# Antibody variants against a DjlA N-terminal domain protein

Our target is the co-chaperone DjlA N-terminal domain-containing protein from an unclassified Okeania.

Target sequence, whose residues carry no prefix: MNLVSVNNIIQLAALASVVDGHASDQEKNLIVEMGSDLLNTPQEQVRKILDRCIETFENQGFANHSEAALHSGLDALRSLDPSQKHLAFYICEKVIYQDGIESGEIEFIQQLDQLDRTAFS

Starting antibody Fv, numbered sequentially along its heavy (H:) and light (L:) chains: VH: QVQLVQSGAEVKKPGASVKVSCKASGYTFTLFYINWMRQAPGQGLEWMGWIDPGNGETTYADKFQGRVTFTLDTSISTAYMELSRLRSDDTAVYYCARSNIPVLLRLFHYWGQGTLVTVSS VL: DVVMTQSPLSLPVTLGQPASISCRSSQSLVYEAGDNLLHWYLQKPGQSPQLLIYLASNRASGVPDRFSGSGSGTDFTLKISRVEAEDVGVYYCMQSFETPFTFGQGTKLEIK

Predicted complex (target, then binder):
């Protein structure tokens, strides 16, 4: 998998972890483990990408601005093929489950998926 | 609070149709599947299918294909299940339940209260 | 279709004693990186089903820690460490690996 696709997938996972607050160490560790396994990328490299994404999103206040967060998520999705999108959403689901199945992050991820699927119209 | 409220019990004759409603509240209706299950008296649960309120797409279990129709009124956040050519073995409690769209989250945390449909001659 | 088989179908239990329910699928429920798409529901008398355990081993919000799930692939177990009167009802496993989603036959837990 090329580095651009890896960056975009980890960006989506980072976004999922910060969208309703601050990314926990548990969520970060999960993204690094899954990202390394599923994307065949060294953990150190995944962590570097993730830390940069989280810092950027927290500095921009994305947790409080759902429109900006959705735009960032759609930009990351546009360069991914269907199998790469599948992996991205799978990682996001795992991150969201850390907070339980009732978290507000679920609505964000599903809104993002719906908007991406309707972008053809 | 996520809530699914179903229409009241129905008594029908064989050959008739029944239409059960499921009104959703407390969440963004278009972002989640509405699933339909049924449970005959003293029997287990059976999945009938789902509808995507975002685009109206449906999936029906093969057993019900050709007899069941799922529809929506998104203006009142309501899903409908219509079952035609009723038989006595269609006597059951019918449930709607919300599920997430991503694969890991296709599970039923929120259920309607159930609607008893009795089919008798 | 994935066939889900539960045992036992009837489970009389003395209050305060442990209980165990088995669920077997006709094919592996392991998805992608190891998640088991297997969930447990409890239907108390006169109520809608309620989610207990998701993805084989995760307790839903508000579910007491005396409930635990385990297993992988085709063999899954729900355990109750100490049965209470409120645990009476019918327990169902369900697979979400492929449509149609399918449930086990149910295990009726009763206090004897």

Every structure and every shift in binding here is a computational prediction, unconfirmed by measurement.

## Around target Y97, I101 and Q110

We take the starting design as the current lead and begin with L:Y54R. This framework tyrosine rests against Y97 and I101 of the target. Within the binding region, L:Y54R is predicted to disfavor binding. The arginine cannot be placed reliably, but a flexible, charged chain is plausibly a poor substitute for a ring on this largely nonpolar surface.

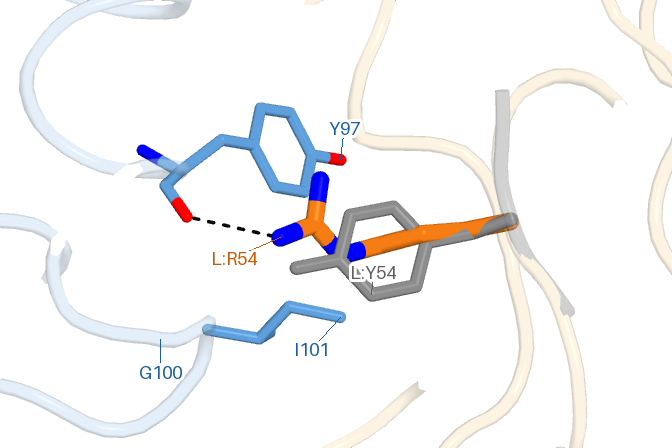
L:Y54R beside Y97, G100 and I101, with the old side chain in gray, the new one in orange and target residues in blue. Each close-up shows one of several predicted models, with close polar atoms joined by dashes; the text goes by what most predictions agree on, which may be fewer bonds.

Now consider H:L104D, in CDR-H3. The leucine nestles among Y90, E93, K94 and Y97, and its backbone hydrogen-bonds to E93 and Y97. Here's what the change does: it sharply lowers predicted affinity. We have no trustworthy structure to inspect, though aspartate would presumably give up nonpolar packing and bring a negative charge close to E93.

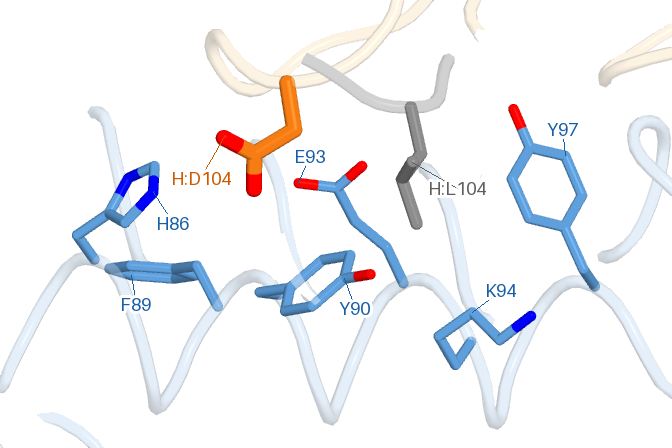
H:L104D laid onto the earlier design's pose, among target Y90, E93, K94 and Y97.

In the same loop, H:N100Q lengthens an asparagine that leans on Q110. In its presence, modelled binding appears unaffected. The glutamine touches I106 and Q110 and hydrogen-bonds to the backbone of target I101. Notice that added contacts need not improve a design. We keep the asparagine.

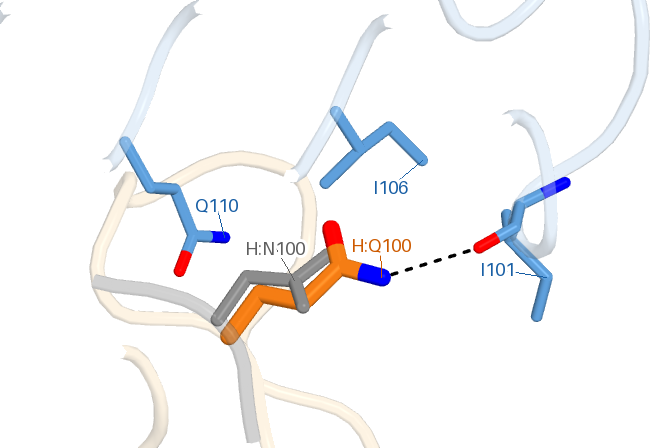
H:N100Q with target I101, I106 and Q110.

H:H109M replaces a histidine that lies against target I101 and E102 and hydrogen-bonds to the latter. This variant is predicted to be as good a binder as the current lead. Methionine touches both residues without the hydrogen bond, which suggests that the bond is dispensable. The histidine stays.

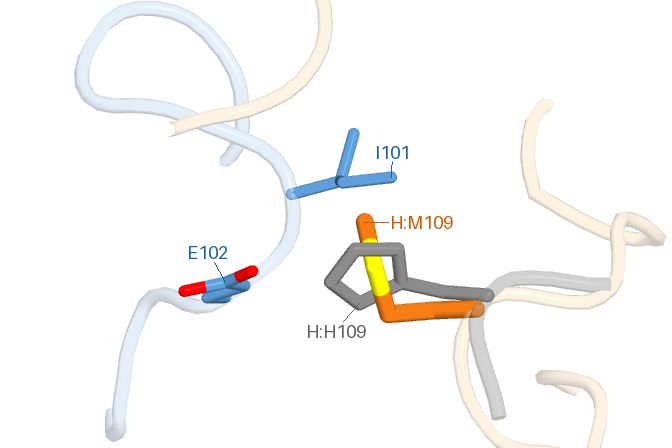
H:H109M with target I101 and E102.

## The CDR1 loops and their surroundings

Over in CDR-L1, we try L:D35E. The aspartate sits against Y90 and K94, with a hydrogen bond to the first and a salt bridge to the second. Set against the current lead, the variant's computed binding is indistinguishable. Glutamate makes the same interactions, so the site seems to tolerate a longer acid. We retain the aspartate.

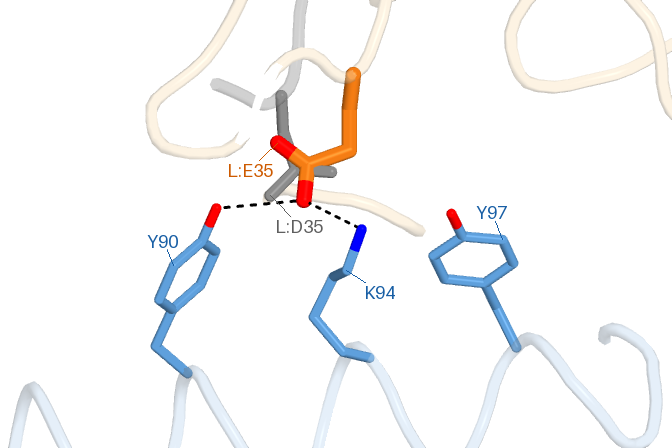
L:D35E with target Y90, K94 and Y97.

L:D35K reverses the charge of that same partner of Y90 and K94. Compared with the current lead, its predicted binding is judged far worse. The new geometry is uncertain, but the likely explanation is that attraction to K94 has become repulsion.

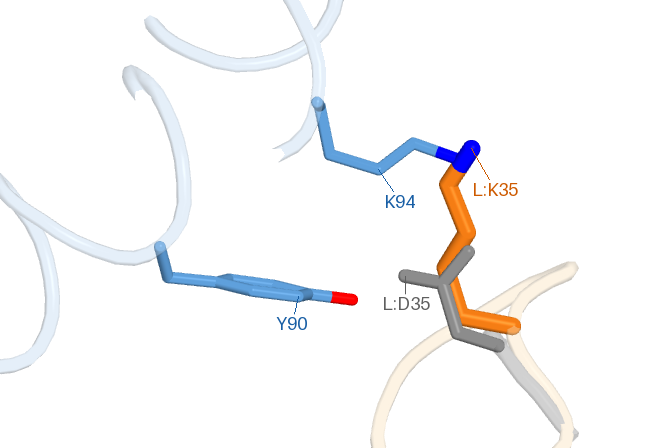
L:D35K laid onto the earlier design's pose, beside target Y90 and K94.

In CDR-H1, H:F32H exchanges a ring that contacts I106, E107 and Q110 for a smaller, polar one. This change has a neutral predicted influence on binding. Histidine hydrogen-bonds to E107 and Q110, while H:N100 picks up contact with I106. Polar bonds may roughly repay the lost packing, and the lead is unchanged.

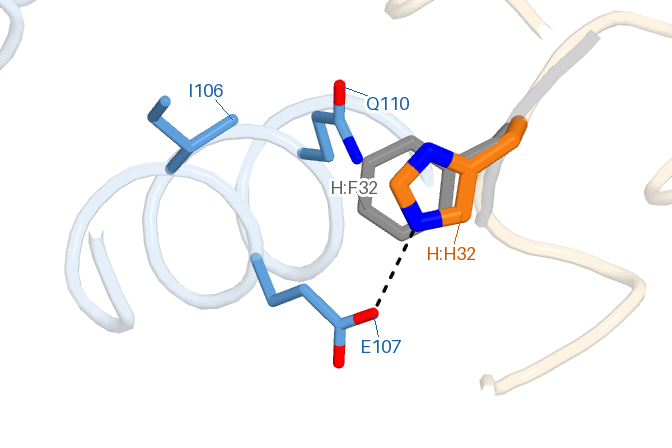
H:F32H with target I106, E107 and Q110.

## CDR-H3 and its light-chain neighbors

Next comes a pair, H:N100D + L:Y54W. The asparagine touches Q110, and the tyrosine touches target Y97 and I101. What does the pair do to this binder? It lowers the expected affinity. Neither new side chain has a dependable position. The added charge or the bulkier ring could be responsible, and we cannot separate them.

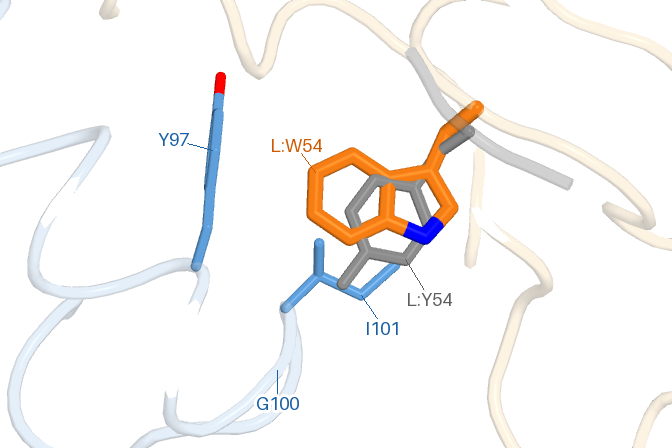
L:Y54W with target Y97, G100 and I101.

H:P102G removes a proline ring that presses against E93 and Q110. With this change, predicted binding appears enhanced, and the variant becomes the current lead. Glycine only grazes those residues, but its neighbors gain: H:L105 makes a backbone hydrogen bond to E93 and meets target I101, and H:Y110 hydrogen-bonds to E102. Freed from proline's constraint, the loop probably settles more comfortably.

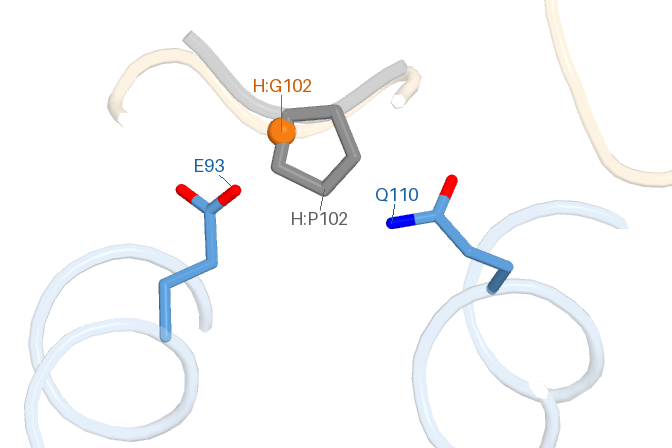
H:P102G with target E93 and Q110.

On that background, H:N100M puts a nonpolar chain in place of the amide beside Q110. The variant is modelled as a worse binder than the current lead. Methionine reaches target I101, I106 and Q110, while L:D35 loses a hydrogen bond that it makes to Y97 in the lead. Since glutamine is tolerated on the earlier background, polarity may matter more here than length.

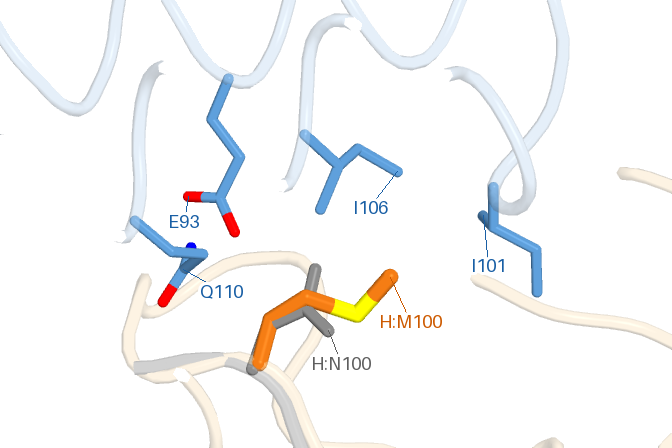
H:N100M with target E93, I101, I106 and Q110.

We return to the light chain for L:D35Y. In the current lead, the aspartate hydrogen-bonds to Y90 and Y97 and pairs with K94. Set against that lead, the variant's predicted binding is far inferior. We lack a reliable pose, but the series is suggestive: glutamate substitutes while lysine and tyrosine do not, so this position probably needs an acid facing K94.

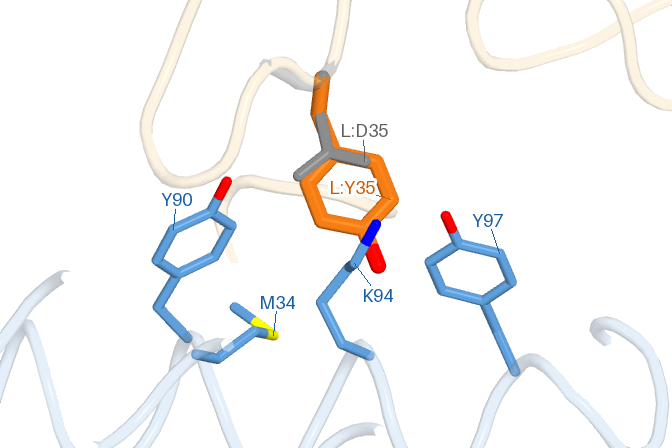
L:D35Y laid onto the earlier design's pose, near target M34, Y90, K94 and Y97.

H:H109E puts an acid where histidine contacts target I101 and hydrogen-bonds to E102. Its computed binding is judged worse than the current lead's. Glutamate still touches both residues, but its charge now lies close to that of E102. Methionine drops the hydrogen bond without apparent cost, so repulsion is the likelier cause.

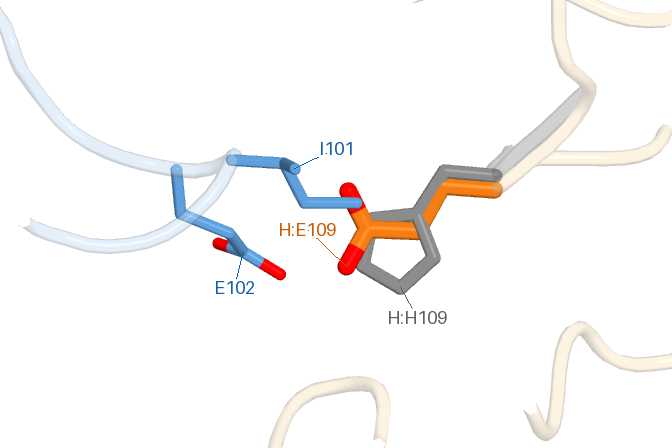
H:H109E with target I101 and E102.

Now take H:N100R + H:L105F. The asparagine rests on Q110, while the leucine touches target I101 and bonds to E93 through its backbone. Together, these changes are predicted to disfavor binding. Arginine contacts target I101, I106 and Q110 and hydrogen-bonds to the I101 backbone, and phenylalanine lies against E93, Y97 and I101.

However, the backbone bonds from H:L105 to E93 and from H:I101 to Q110 disappear, and H:L104 and H:H109 each lose some packing. The extra bulk may displace the loop, though we cannot blame either change alone.

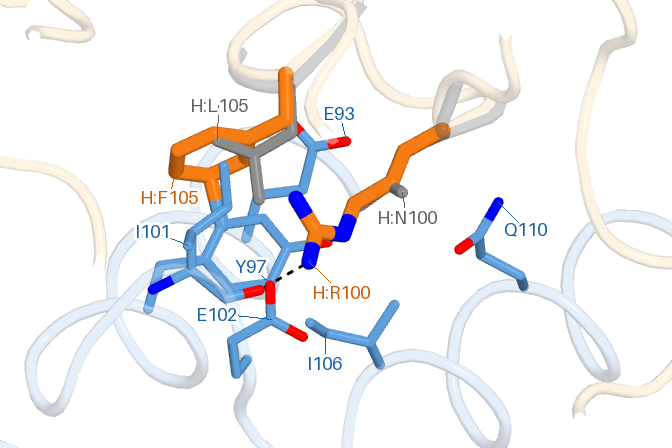
H:N100R + H:L105F with target E93, Y97, I101, I106 and Q110.

## Around target R117, E102 and Y90

In CDR-H2, H:G54D adds a side chain where glycine just brushes Q114. In its presence, predicted binding appears unaffected. The aspartate rests against Q114, and H:L105 gains packing with E93. These contacts may merely offset the cost of taking water away from an acid, and we keep the glycine.

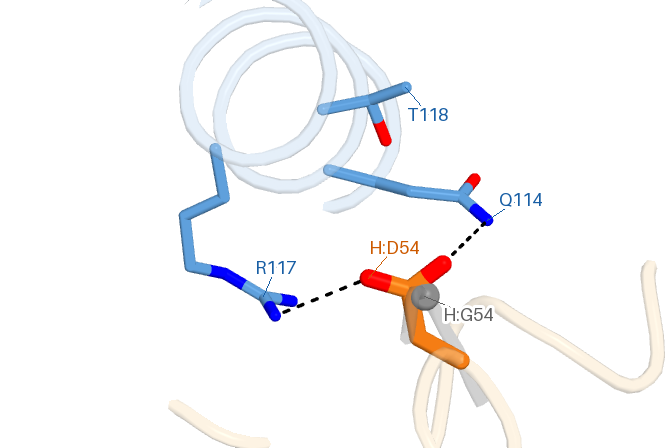
H:G54D with target Q114, R117 and T118.

H:I101K alters a CDR-H3 residue that holds Q110 through a backbone hydrogen bond. This variant is predicted to be a far better binder than the current lead, and it takes over. Lysine keeps that bond, H:L105 gains packing with E93, and H:T30 trades its backbone hydrogen bond to Q114 for a side-chain one. Such small shifts do not explain so large a gain. Attraction to nearby target D113 is conceivable, but no salt bridge is seen.

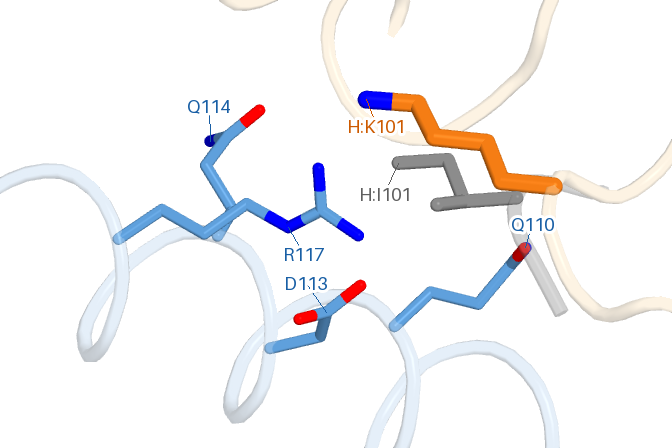
H:I101K with target Q110, D113, Q114 and R117.

Further along the loop, H:Y110H replaces a tyrosine that, in this lead, scarcely reaches E102. Side by side with the current lead, its modelled binding is indistinguishable. Histidine contacts and hydrogen-bonds to E102, and H:R98 forms a salt bridge with the same glutamate. Perhaps water serves E102 about as well as these partners do. The tyrosine stays.

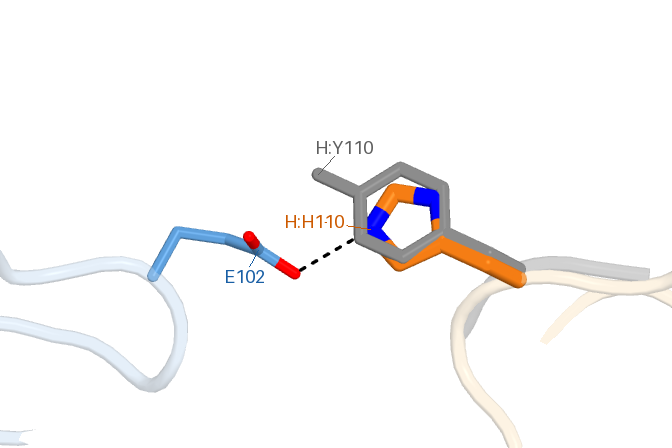
H:Y110H with target E102.

H:N55D + L:E32M involves both chains. The CDR-H2 asparagine has no lasting contact with the target, while the CDR-L1 glutamate hydrogen-bonds to H86 and leans on Y90. Against the current lead, predicted binding is judged better, and we carry both changes forward.

Methionine settles against L38, L87 and Y90, and the new aspartate only skims R117. Meanwhile, H:D52 regains the salt bridge to R117 seen in the starting design, and H:V103 meets H86, although H:K101 now sits near the like charge of R117. Nonpolar packing, a more acidic setting for R117, or both could account for the gain.

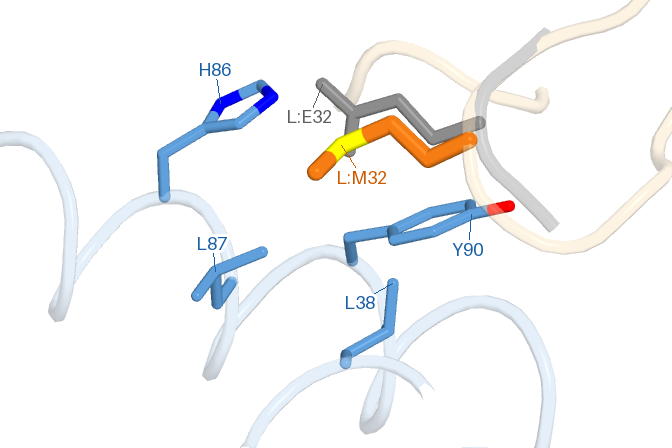
L:E32M with target L38, H86, L87 and Y90.

## The whole interface

The best design of the series carries H:N55D + H:I101K + H:P102G + L:E32M, and it is predicted to bind far better than the start.

Its sequence: VH: QVQLVQSGAEVKKPGASVKVSCKASGYTFTLFYINWMRQAPGQGLEWMGWIDPGDGETTYADKFQGRVTFTLDTSISTAYMELSRLRSDDTAVYYCARSNKGVLLRLFHYWGQGTLVTVSS VL: DVVMTQSPLSLPVTLGQPASISCRSSQSLVYMAGDNLLHWYLQKPGQSPQLLIYLASNRASGVPDRFSGSGSGTDFTLKISRVEAEDVGVYYCMQSFETPFTFGQGTKLEIK

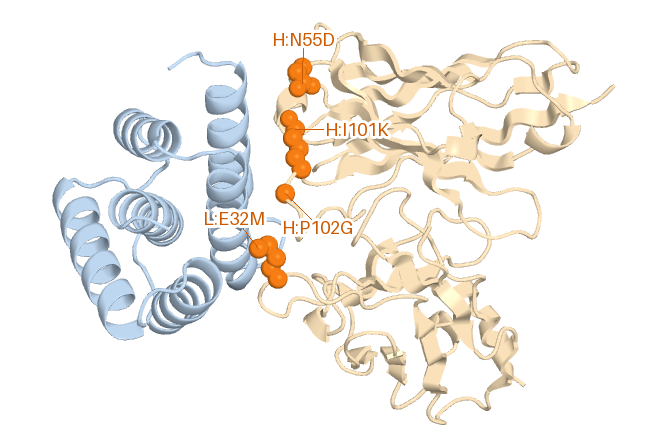
The final complex, with the target in pale blue, the binder in pale orange and side chains that differ from the start as orange spheres.

So what does this target want from a binder? The predictions favor a CDR-H3 that offers the backbone of H:V103, H:L104 and H:L105 to E93, with leucine side chains covering Y90, Y97 and target I101. They prefer glycine to proline at H:102 and, strongly, lysine to isoleucine at H:101. Alongside, H:L31 and H:F32 cover the helix from I106 to Q114, and H:D52 pairs with R117.

On the light chain, they favor an acid at L:35 facing K94 and tyrosine at L:54 against Y97, with L:Y31 and L:A33 gathered around Y90. Methionine at L:32 and aspartate at H:55 are supported only as a pair. There is some latitude elsewhere: either amide at H:100, histidine or methionine at H:109, and histidine for the aromatic residue at H:32 or H:110.

Above all, the predictions advise against aspartate at H:104 and against losing the acid at L:35. They also disfavor an acid at H:109 beside E102, arginine at L:54, methionine at H:100, and enlarging H:100 and H:105 together.